# Side-chain swaps in a minibinder against DsrE

The target is the bacterial sulfur reduction protein DsrE.

Target sequence: MGKITIGAFPGLVGSLSLDFAVKLSEAAVKKGHSVDFWVSSNGTMLSKKGQRAFKDYSVLYKTLEELFKTGRFQACACEACAEARGYHKEDTMDGWIRKSMDWYLASCYNADRVLLIGGE

Starting binder sequence: GKRRGYRLEPEPDASPEELLALIDLIMADKPASEILSAEAKRLRRRYIEIESDNPEEVIFSAQ

Here is the predicted structure of the unmutated complex.
């Protein structure tokens, strides 16, 4: 059992990075690891409540709900990034943490592995 | 284990089994570069491995 921090940093077309990061988190939890999950920039869209299933994004919010129930998954969205995009605290899906990059850095300092997905 | 970082390219068609195998490779005691299996060799082409006990070096090196 290990501790993994996953940072997802989607570019202008970021759905592949987010989808991959969520599915990899699911695999890590299935292997008995704990996951800290960080999104910034456009990735903060994952934290918004009211998402619907679409073919390309069809299960992400449901997968996140199940991950939160495991007790081995914590997710944080950059507060400033989310606010700049109009994603306010009251619009946030249950389970998400809203904090600064300090949360992400502290998570990385405690992790056995740091995985970076995307990045531009 | 020792702290390690990976910058991963998204795999849009990765199966659940491939993702589980990728997690095993990432969590292995040995760096992926030292593992010679055909599966590890294929997976190494899709990531950058960074080993440091300073998390900031891992975070900023993956930028």
């Amino acid at each position: 059992m290990g501790k993994i921090t996953i940072g997802a940093f989607p570019g202008l077309v970021g759905s592949l990075s987010l989808d991959f990061a969520v599915k990899l988190s699911e695999a890590a939890v299935k292997k008995g690891h704990s996951v800290d999950f960080w999104v910034s920039s456009n990735g903060t869209m994952l934290s918004k409540k009211g998402q619907r299933a679409f073919k390309d994004y069809s299960v992400l919010y449901k997968t996140l709900e199940e991950l939160f129930k495991t007790g081995r998954f914590q997710a944080c969205a950059c507060e400033a990034c989310a606010e700049a995009r109009g994603y306010h605290k009251e619009d946030t899906m249950d389970g998400w943490i809203r904090k600064s990059m300090d949360w992400y850095l502290a998570s990385c300092y405690n992790a056995d592995r740091v995985l970076l997905i995307g990045g531009e | 284990g020792k702290r390690r970082g990976y910058r991963l390219e998204p795999e849009p068609d990765a199966s659940p089994e491939e993702l589980l195998a990728l997690i095993d490779l990432i969590m292995a005691d040995k760096p992926a570069s030292e593992i010679l299996s055909a599966e590890a060799k294929r997976l190494r082409r899709r990531y950058i491995e960074i080993e440091s006990d300073n998390p900031e070096e891992v975070i900023f090196s993956a930028q």

All structures and binding effects here are model predictions, so experiments might show something different.

## Step 1: R7V

R7V replaces Arg7 in the binder's first strand, which hydrogen-bonds to the backbone of target Gly119. Applied to the starting design, the swap is predicted to be about neutral for binding and is not kept.

Val7 loses the hydrogen bond and only grazes target Leu116, which suggests that the bond contributes little.

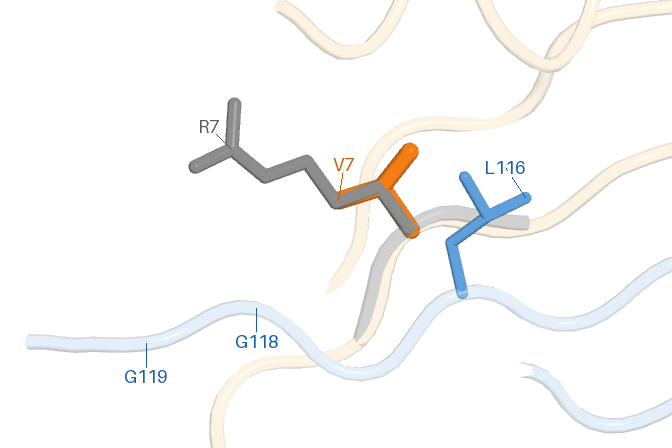
R7V near target Leu116, Gly118 and Gly119, with the old side chain gray, the new one orange and target residues blue. Throughout, dashed lines are the polar contacts of just the one model drawn; some don't hold up in repeat predictions, and the text doesn't count them.

## Step 2: R4N

R4N changes binder Arg4, a loop residue that forms backbone hydrogen bonds with target Asp112 and Val114 and lies against target Arg113 despite their like charges. The variant's predicted grip on the target is looser than before, so Arg4 stays.

Asn4 keeps only the bond to Val114. Removing the charge repulsion apparently does not make up for the lost contacts, perhaps because asparagine is too short to lie along Arg113.

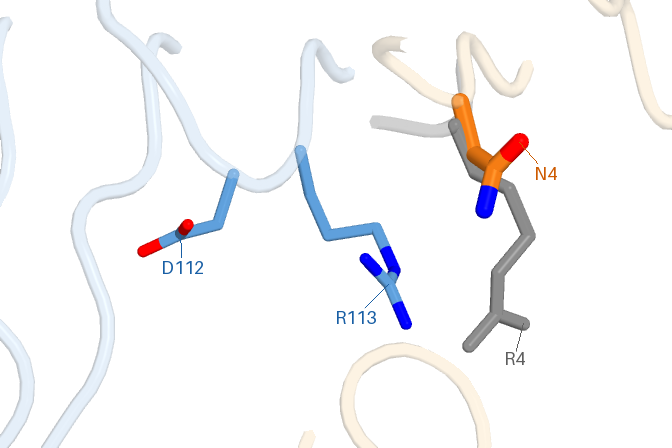
R4N beside target Asp112 and Arg113.

## Step 3: R7F

R7F puts an aromatic ring in place of binder Arg7, the hydrogen-bond partner of target Gly119. After the swap, the binder is expected to hold on about as tightly as the starting design, which remains the best design so far.

Phe7 rests against target Leu116 and Gly118, while neighboring binder Leu8 gains a backbone bond to Gly118 but loses contact with target Leu115. With arginine, valine and phenylalanine faring alike, position 7 appears tolerant.

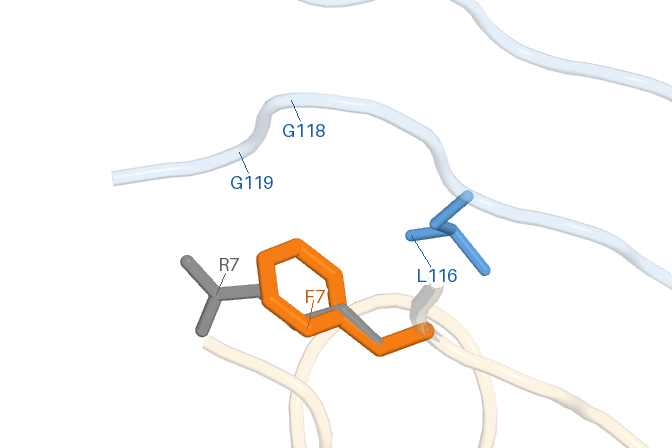
R7F with target Leu116, Gly118 and Gly119.

## Step 4: R3W, G5M, L20D and P55M

Before these swaps, binder Arg3 in the opening loop hydrogen-bonds to the backbone of target Tyr109, and Gly5 in the strand grazes target Val114. Binder Leu20 in the first helix touches target Ala27 and Lys31, and Pro55 in the third touches target Cys108 and Tyr109. When all four swaps are made, predicted binding stays put, and none is kept.

Trp3 lies against Tyr109, Met5 and Met55 both reach Val114, and Asp20 forms a salt bridge with Lys31 but leaves Ala27. Gains and losses may cancel, though the individual effects cannot be separated.

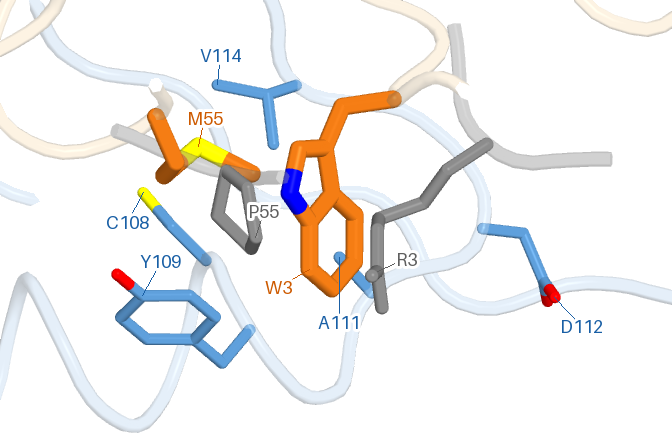
R3W and P55M with target Cys108, Tyr109, Ala111, Asp112 and Val114.

## Step 5: R3Y, R4D, L20N and I59F

This step alters binder Arg3 and Arg4, which bond to the target backbone, Leu20, which touches target Ala27 and Lys31, and Ile59, which meets target Cys108 from the third helix. With these swaps, the binder is predicted to rank below the best design so far, and the set is dropped.

Tyr3 touches target Tyr109, Asn20 retains only Lys31, and Phe59 moves to target Tyr104. Asp4 loses target Asp112 and Arg113 just as Asn4 does, making it a plausible but unproven contributor.

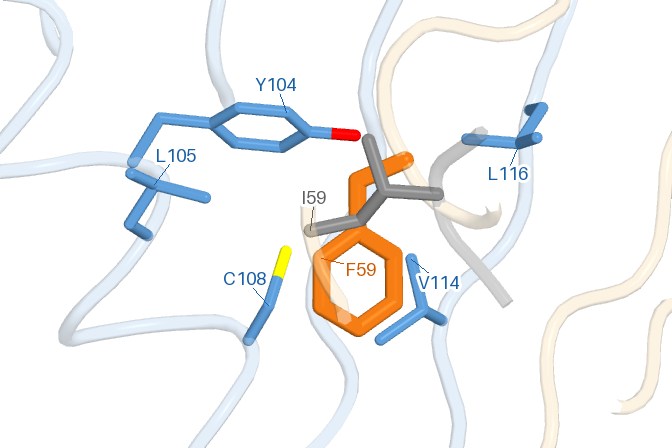
I59F among target Tyr104, Leu105, Cys108, Val114 and Leu116.

## Step 6: I23P

I23P replaces binder Ile23, which extends from the first helix toward target Leu24, Ala27, Ala28 and Lys31. Applied to the best design so far, the swap is predicted to strongly disfavor binding and is discarded.

No reliable bound arrangement emerges. Proline lacks the backbone NH needed for helical hydrogen bonding, so it probably distorts the helix as well as removing a well-seated hydrophobic side chain.

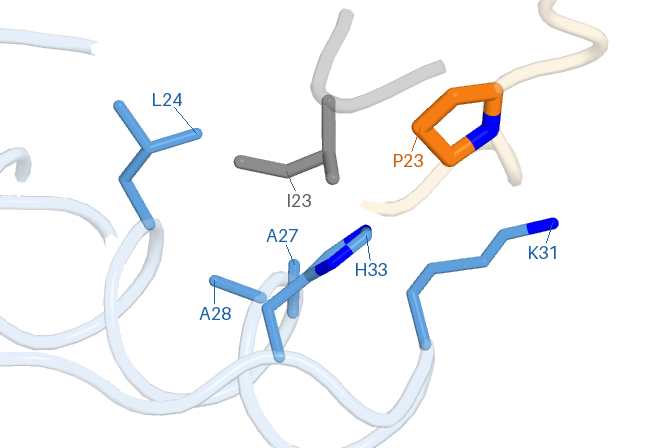
I23P laid onto the earlier design's pose, with target Leu24, Ala27, Ala28, Lys31 and His33.

## Step 7: P10I

P10I changes binder Pro10, which sits in the loop after the first strand and touches target Leu16, Ser17 and Phe20. The variant's modelled grip is looser than before, and Pro10 is retained.

Ile10 still meets Leu16 and Ser17 but no longer Phe20. The proline ring may fit better against that aromatic side chain while also stiffening the loop.

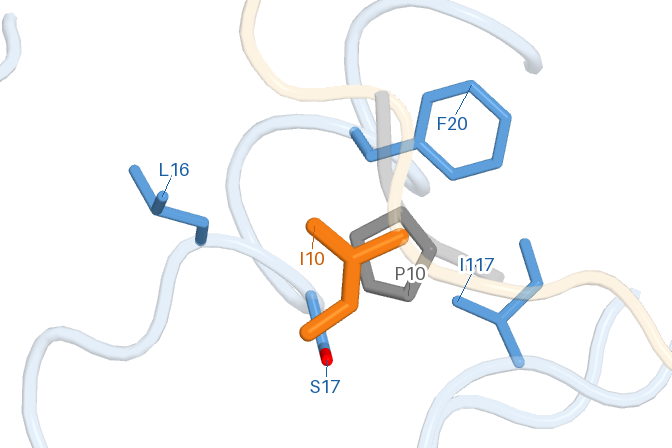
P10I near target Leu16, Ser17, Phe20 and Ile117.

## Step 8: I26Q

I26Q acts on binder Ile26, late in the first helix, which touches target Arg113 and Leu115 and hydrogen-bonds to Arg113 through its backbone. After the swap, the binder is predicted to hold on far more loosely than the best design so far, so Ile26 stays.

Gln26 keeps the hydrogen bond and the Leu115 contact but stops resting on Arg113, and binder Met27 loses its own backbone bond to that arginine. A likely cost is placing a polar amide against hydrophobic Leu115.

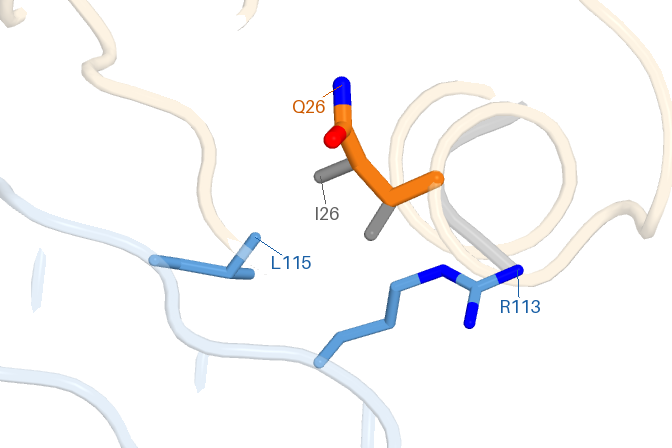
I26Q beside target Arg113 and Leu115.

## Step 9: L8R

L8R replaces Leu8 in the binder's strand, which nestles among target Phe20, Leu115 and Ile117 and pairs its backbone with target Leu116. When this swap is made, computed binding goes down sharply, and the variant is set aside.

The binder can no longer be placed on the target with confidence. A charged side chain is probably too costly to bury among these nonpolar residues.

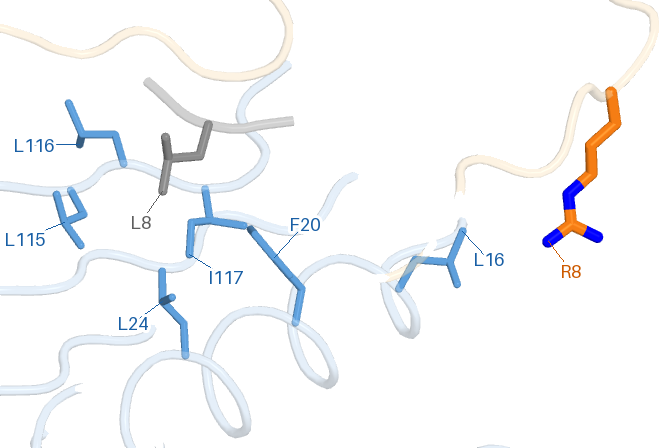
L8R laid onto the earlier design's pose, with target Leu16, Phe20, Leu24, Leu115, Leu116 and Ile117.

## Step 10: G1D, R7D, E11L and A28Q

Binder loop residues Gly1 and Glu11 only brush target Asp112 and Phe20, respectively. Binder Arg7 bonds to target Gly119, and the backbone of binder Ala28 bonds to target Arg113. With all four swapped, the binder is expected to rank below the best design so far, and none is carried forward.

Leu11 settles against Phe20, but Asp1 has no stable contact, and Asp7 and Gln28 lose their predecessors' hydrogen bonds. The binder also shifts on the target, so the decline cannot be assigned to one swap.

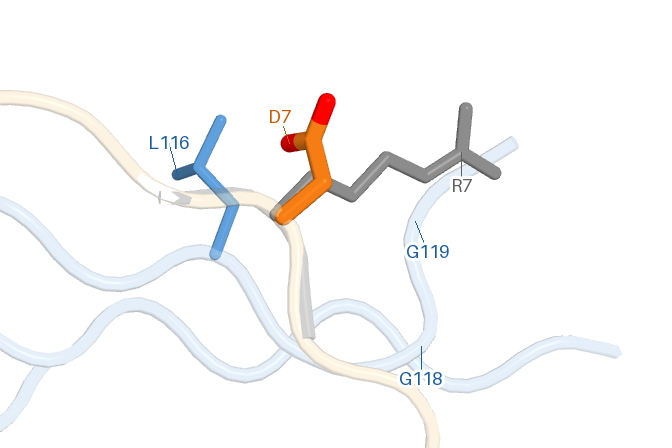
R7D with target Leu116, Gly118 and Gly119.

## Step 11: P55W

P55W changes binder Pro55, which touches target Cys108 and Tyr109 from the third helix. Applied to the best design so far, the swap is predicted to favor binding, and it is carried forward.

Trp55 keeps both contacts, reaches target Val114 and adds a backbone hydrogen bond to Tyr109. Elsewhere, binder Leu8 gains a backbone bond to target Gly118, and binder Ile50 meets target Leu116. The broad indole ring probably covers this largely nonpolar patch more fully. Reaching Val114 may not suffice, since Met55 does so in the neutral combination of step 4.

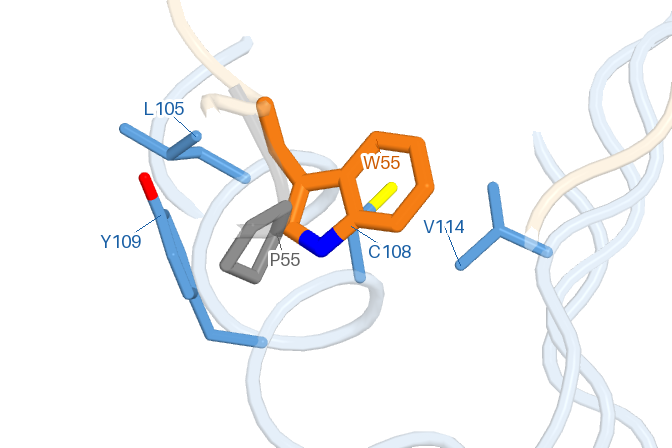
P55W against target Leu105, Cys108, Tyr109 and Val114.

## Step 12: R4E, G5N, L8F and A28L

In the Trp55 design, binder Arg4 pairs with the target backbone and lies along target Arg113, while Leu8 sits among target Phe20, Leu115 and Ile117. Binder Gly5 and Ala28 lightly touch target Val114 and Arg113, respectively. The four-swap variant's predicted grip is far looser than before, and it is dropped.

No dependable complex emerges to explain the loss. Phe8 may be too bulky for the leucine's site, but the other swaps could also be responsible.

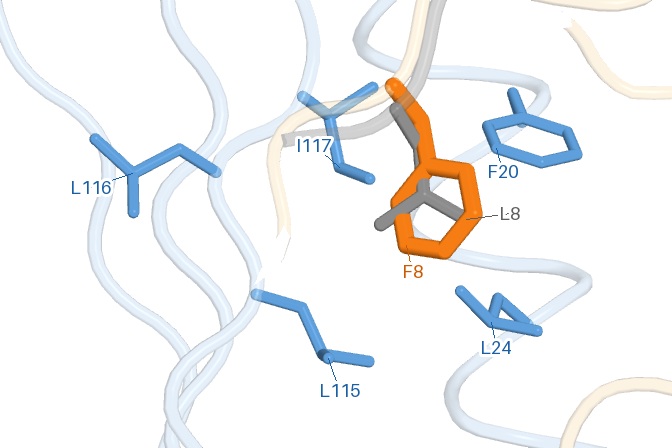
L8F among target Phe20, Leu24, Leu115, Leu116 and Ile117.

## Step 13: L8A

L8A shortens binder Leu8, which touches target Phe20, Leu115 and Ile117 and now forms backbone bonds with target Leu116 and Gly118. After the swap, the binder is expected to hold on much more loosely than the best design so far, so Leu8 stays.

Ala8 preserves both backbone bonds but loses all three side-chain contacts. This suggests that strand pairing alone is not enough and that the hydrophobic site needs filling.

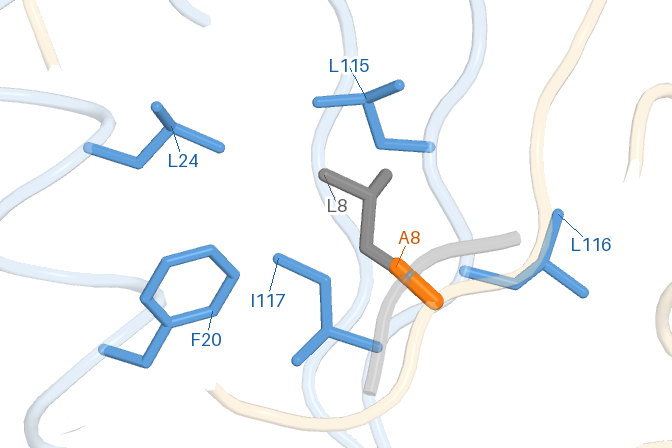
L8A with target Phe20, Leu24, Leu115, Leu116 and Ile117.

## Step 14: P10S, P12I, I26Y and M27Y

In the binder's loop, Pro10 touches target Leu16, Ser17 and Phe20, and Pro12 skims Leu16. In its first helix, Ile26 meets target Arg113 and Leu115, and Met27 meets target Ile4, His33 and Arg113. When these four are swapped, predicted binding falls steeply, and the set is discarded.

The variant's position on the target is too uncertain to describe. Losing two prolines may loosen the loop, and adjacent tyrosines may crowd the helix interface, but neither effect is isolated.

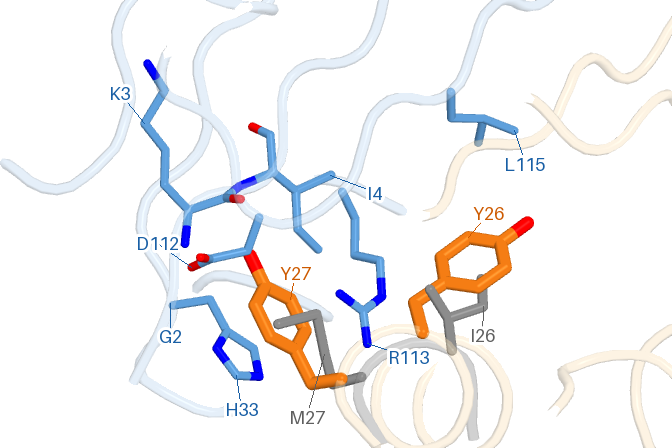
M27Y and I26Y with target Gly2, Lys3, Ile4, His33, Asp112, Arg113 and Leu115.

## Step 15: P16R

P16R replaces binder Pro16, a first-helix residue with no lasting target contact. With this swap, the binder is predicted to rank below the best design so far, and Pro16 is retained.

Arg16 comes close to target Lys30, and binder Glu11 loses its light contact with target Phe20. Repulsion between the two positive charges is a likely cause, although proline may also help shape the start of the helix.

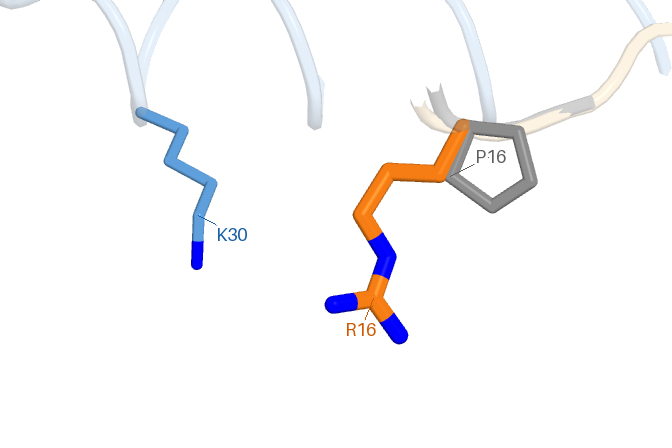
P16R near target Lys30.

## Step 16: R4Y, E9R, I26L and F60H

Binder Arg4 bonds to target Asp112 and Val114 and rests on target Arg113, while binder Ile26 touches target Arg113 and Leu115. Glu9, in a binder loop, grazes target Phe20 and Gly118, and Phe60 in the third helix makes no stable contact. Applied to the best design so far, the four swaps are predicted to favor binding and are kept.

Tyr4 loses the Asp112 bond but keeps the Val114 bond and lies against Arg113. Leu26 no longer rests on Arg113 but retains its backbone bond to it and the Leu115 contact. Arg9 only brushes Phe20, and His60 finds no steady partner. Tyrosine may help by covering Arg113 with an uncharged ring, but the contacts do not clearly explain the gain, and no single swap can be credited.

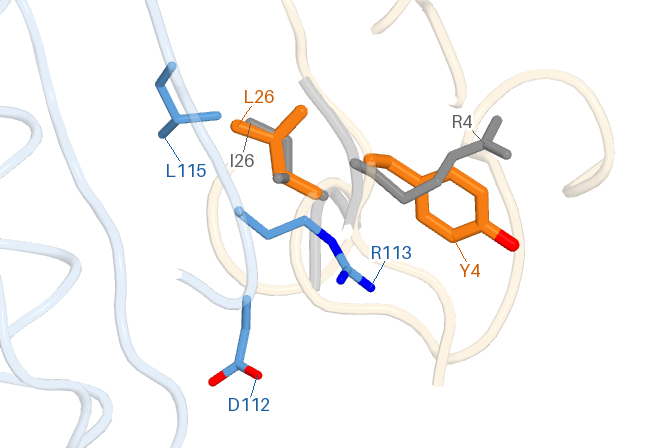
R4Y and I26L with target Asp112, Arg113 and Leu115.

## The resulting design: R4Y, E9R, I26L, P55W and F60H

The best design overall comes from step 16. It is predicted to bind far better than the starting design, with a confidently modelled interface.

Final binder sequence: GKRYGYRLRPEPDASPEELLALIDLLMADKPASEILSAEAKRLRRRYIEIESDNWEEVIHSAQ

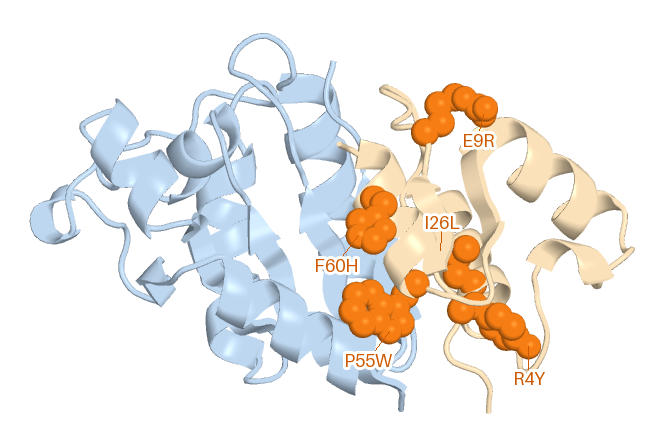
The whole final complex, with the target pale blue, the binder pale orange and side chains that differ from the start as orange spheres.

## What DsrE wants from a binder

The predictions favor a binder that pairs its backbone with target Val114 and Leu116, here through positions 4, 6 and 8. Leucine at position 8 fills the hydrophobic site by target Phe20 and Leu115, and proline suits position 10 beside Phe20. Position 4 appears to need enough side chain to lie along target Arg113, as arginine and tyrosine provide, whereas position 7 accepts varied chemistry.

In the binder's helices, the favored contacts are mostly nonpolar: Ile23 against target Leu24 and Ala27, isoleucine or leucine at position 26 against target Leu115, and tryptophan at position 55 over target Cys108, Tyr109 and Val114. P55W is the only swap shown to improve predicted binding on its own.

The predictions argue against a small or positively charged residue at binder position 8, proline at 23, a polar amide at 26, and a positive charge at 16 near target Lys30.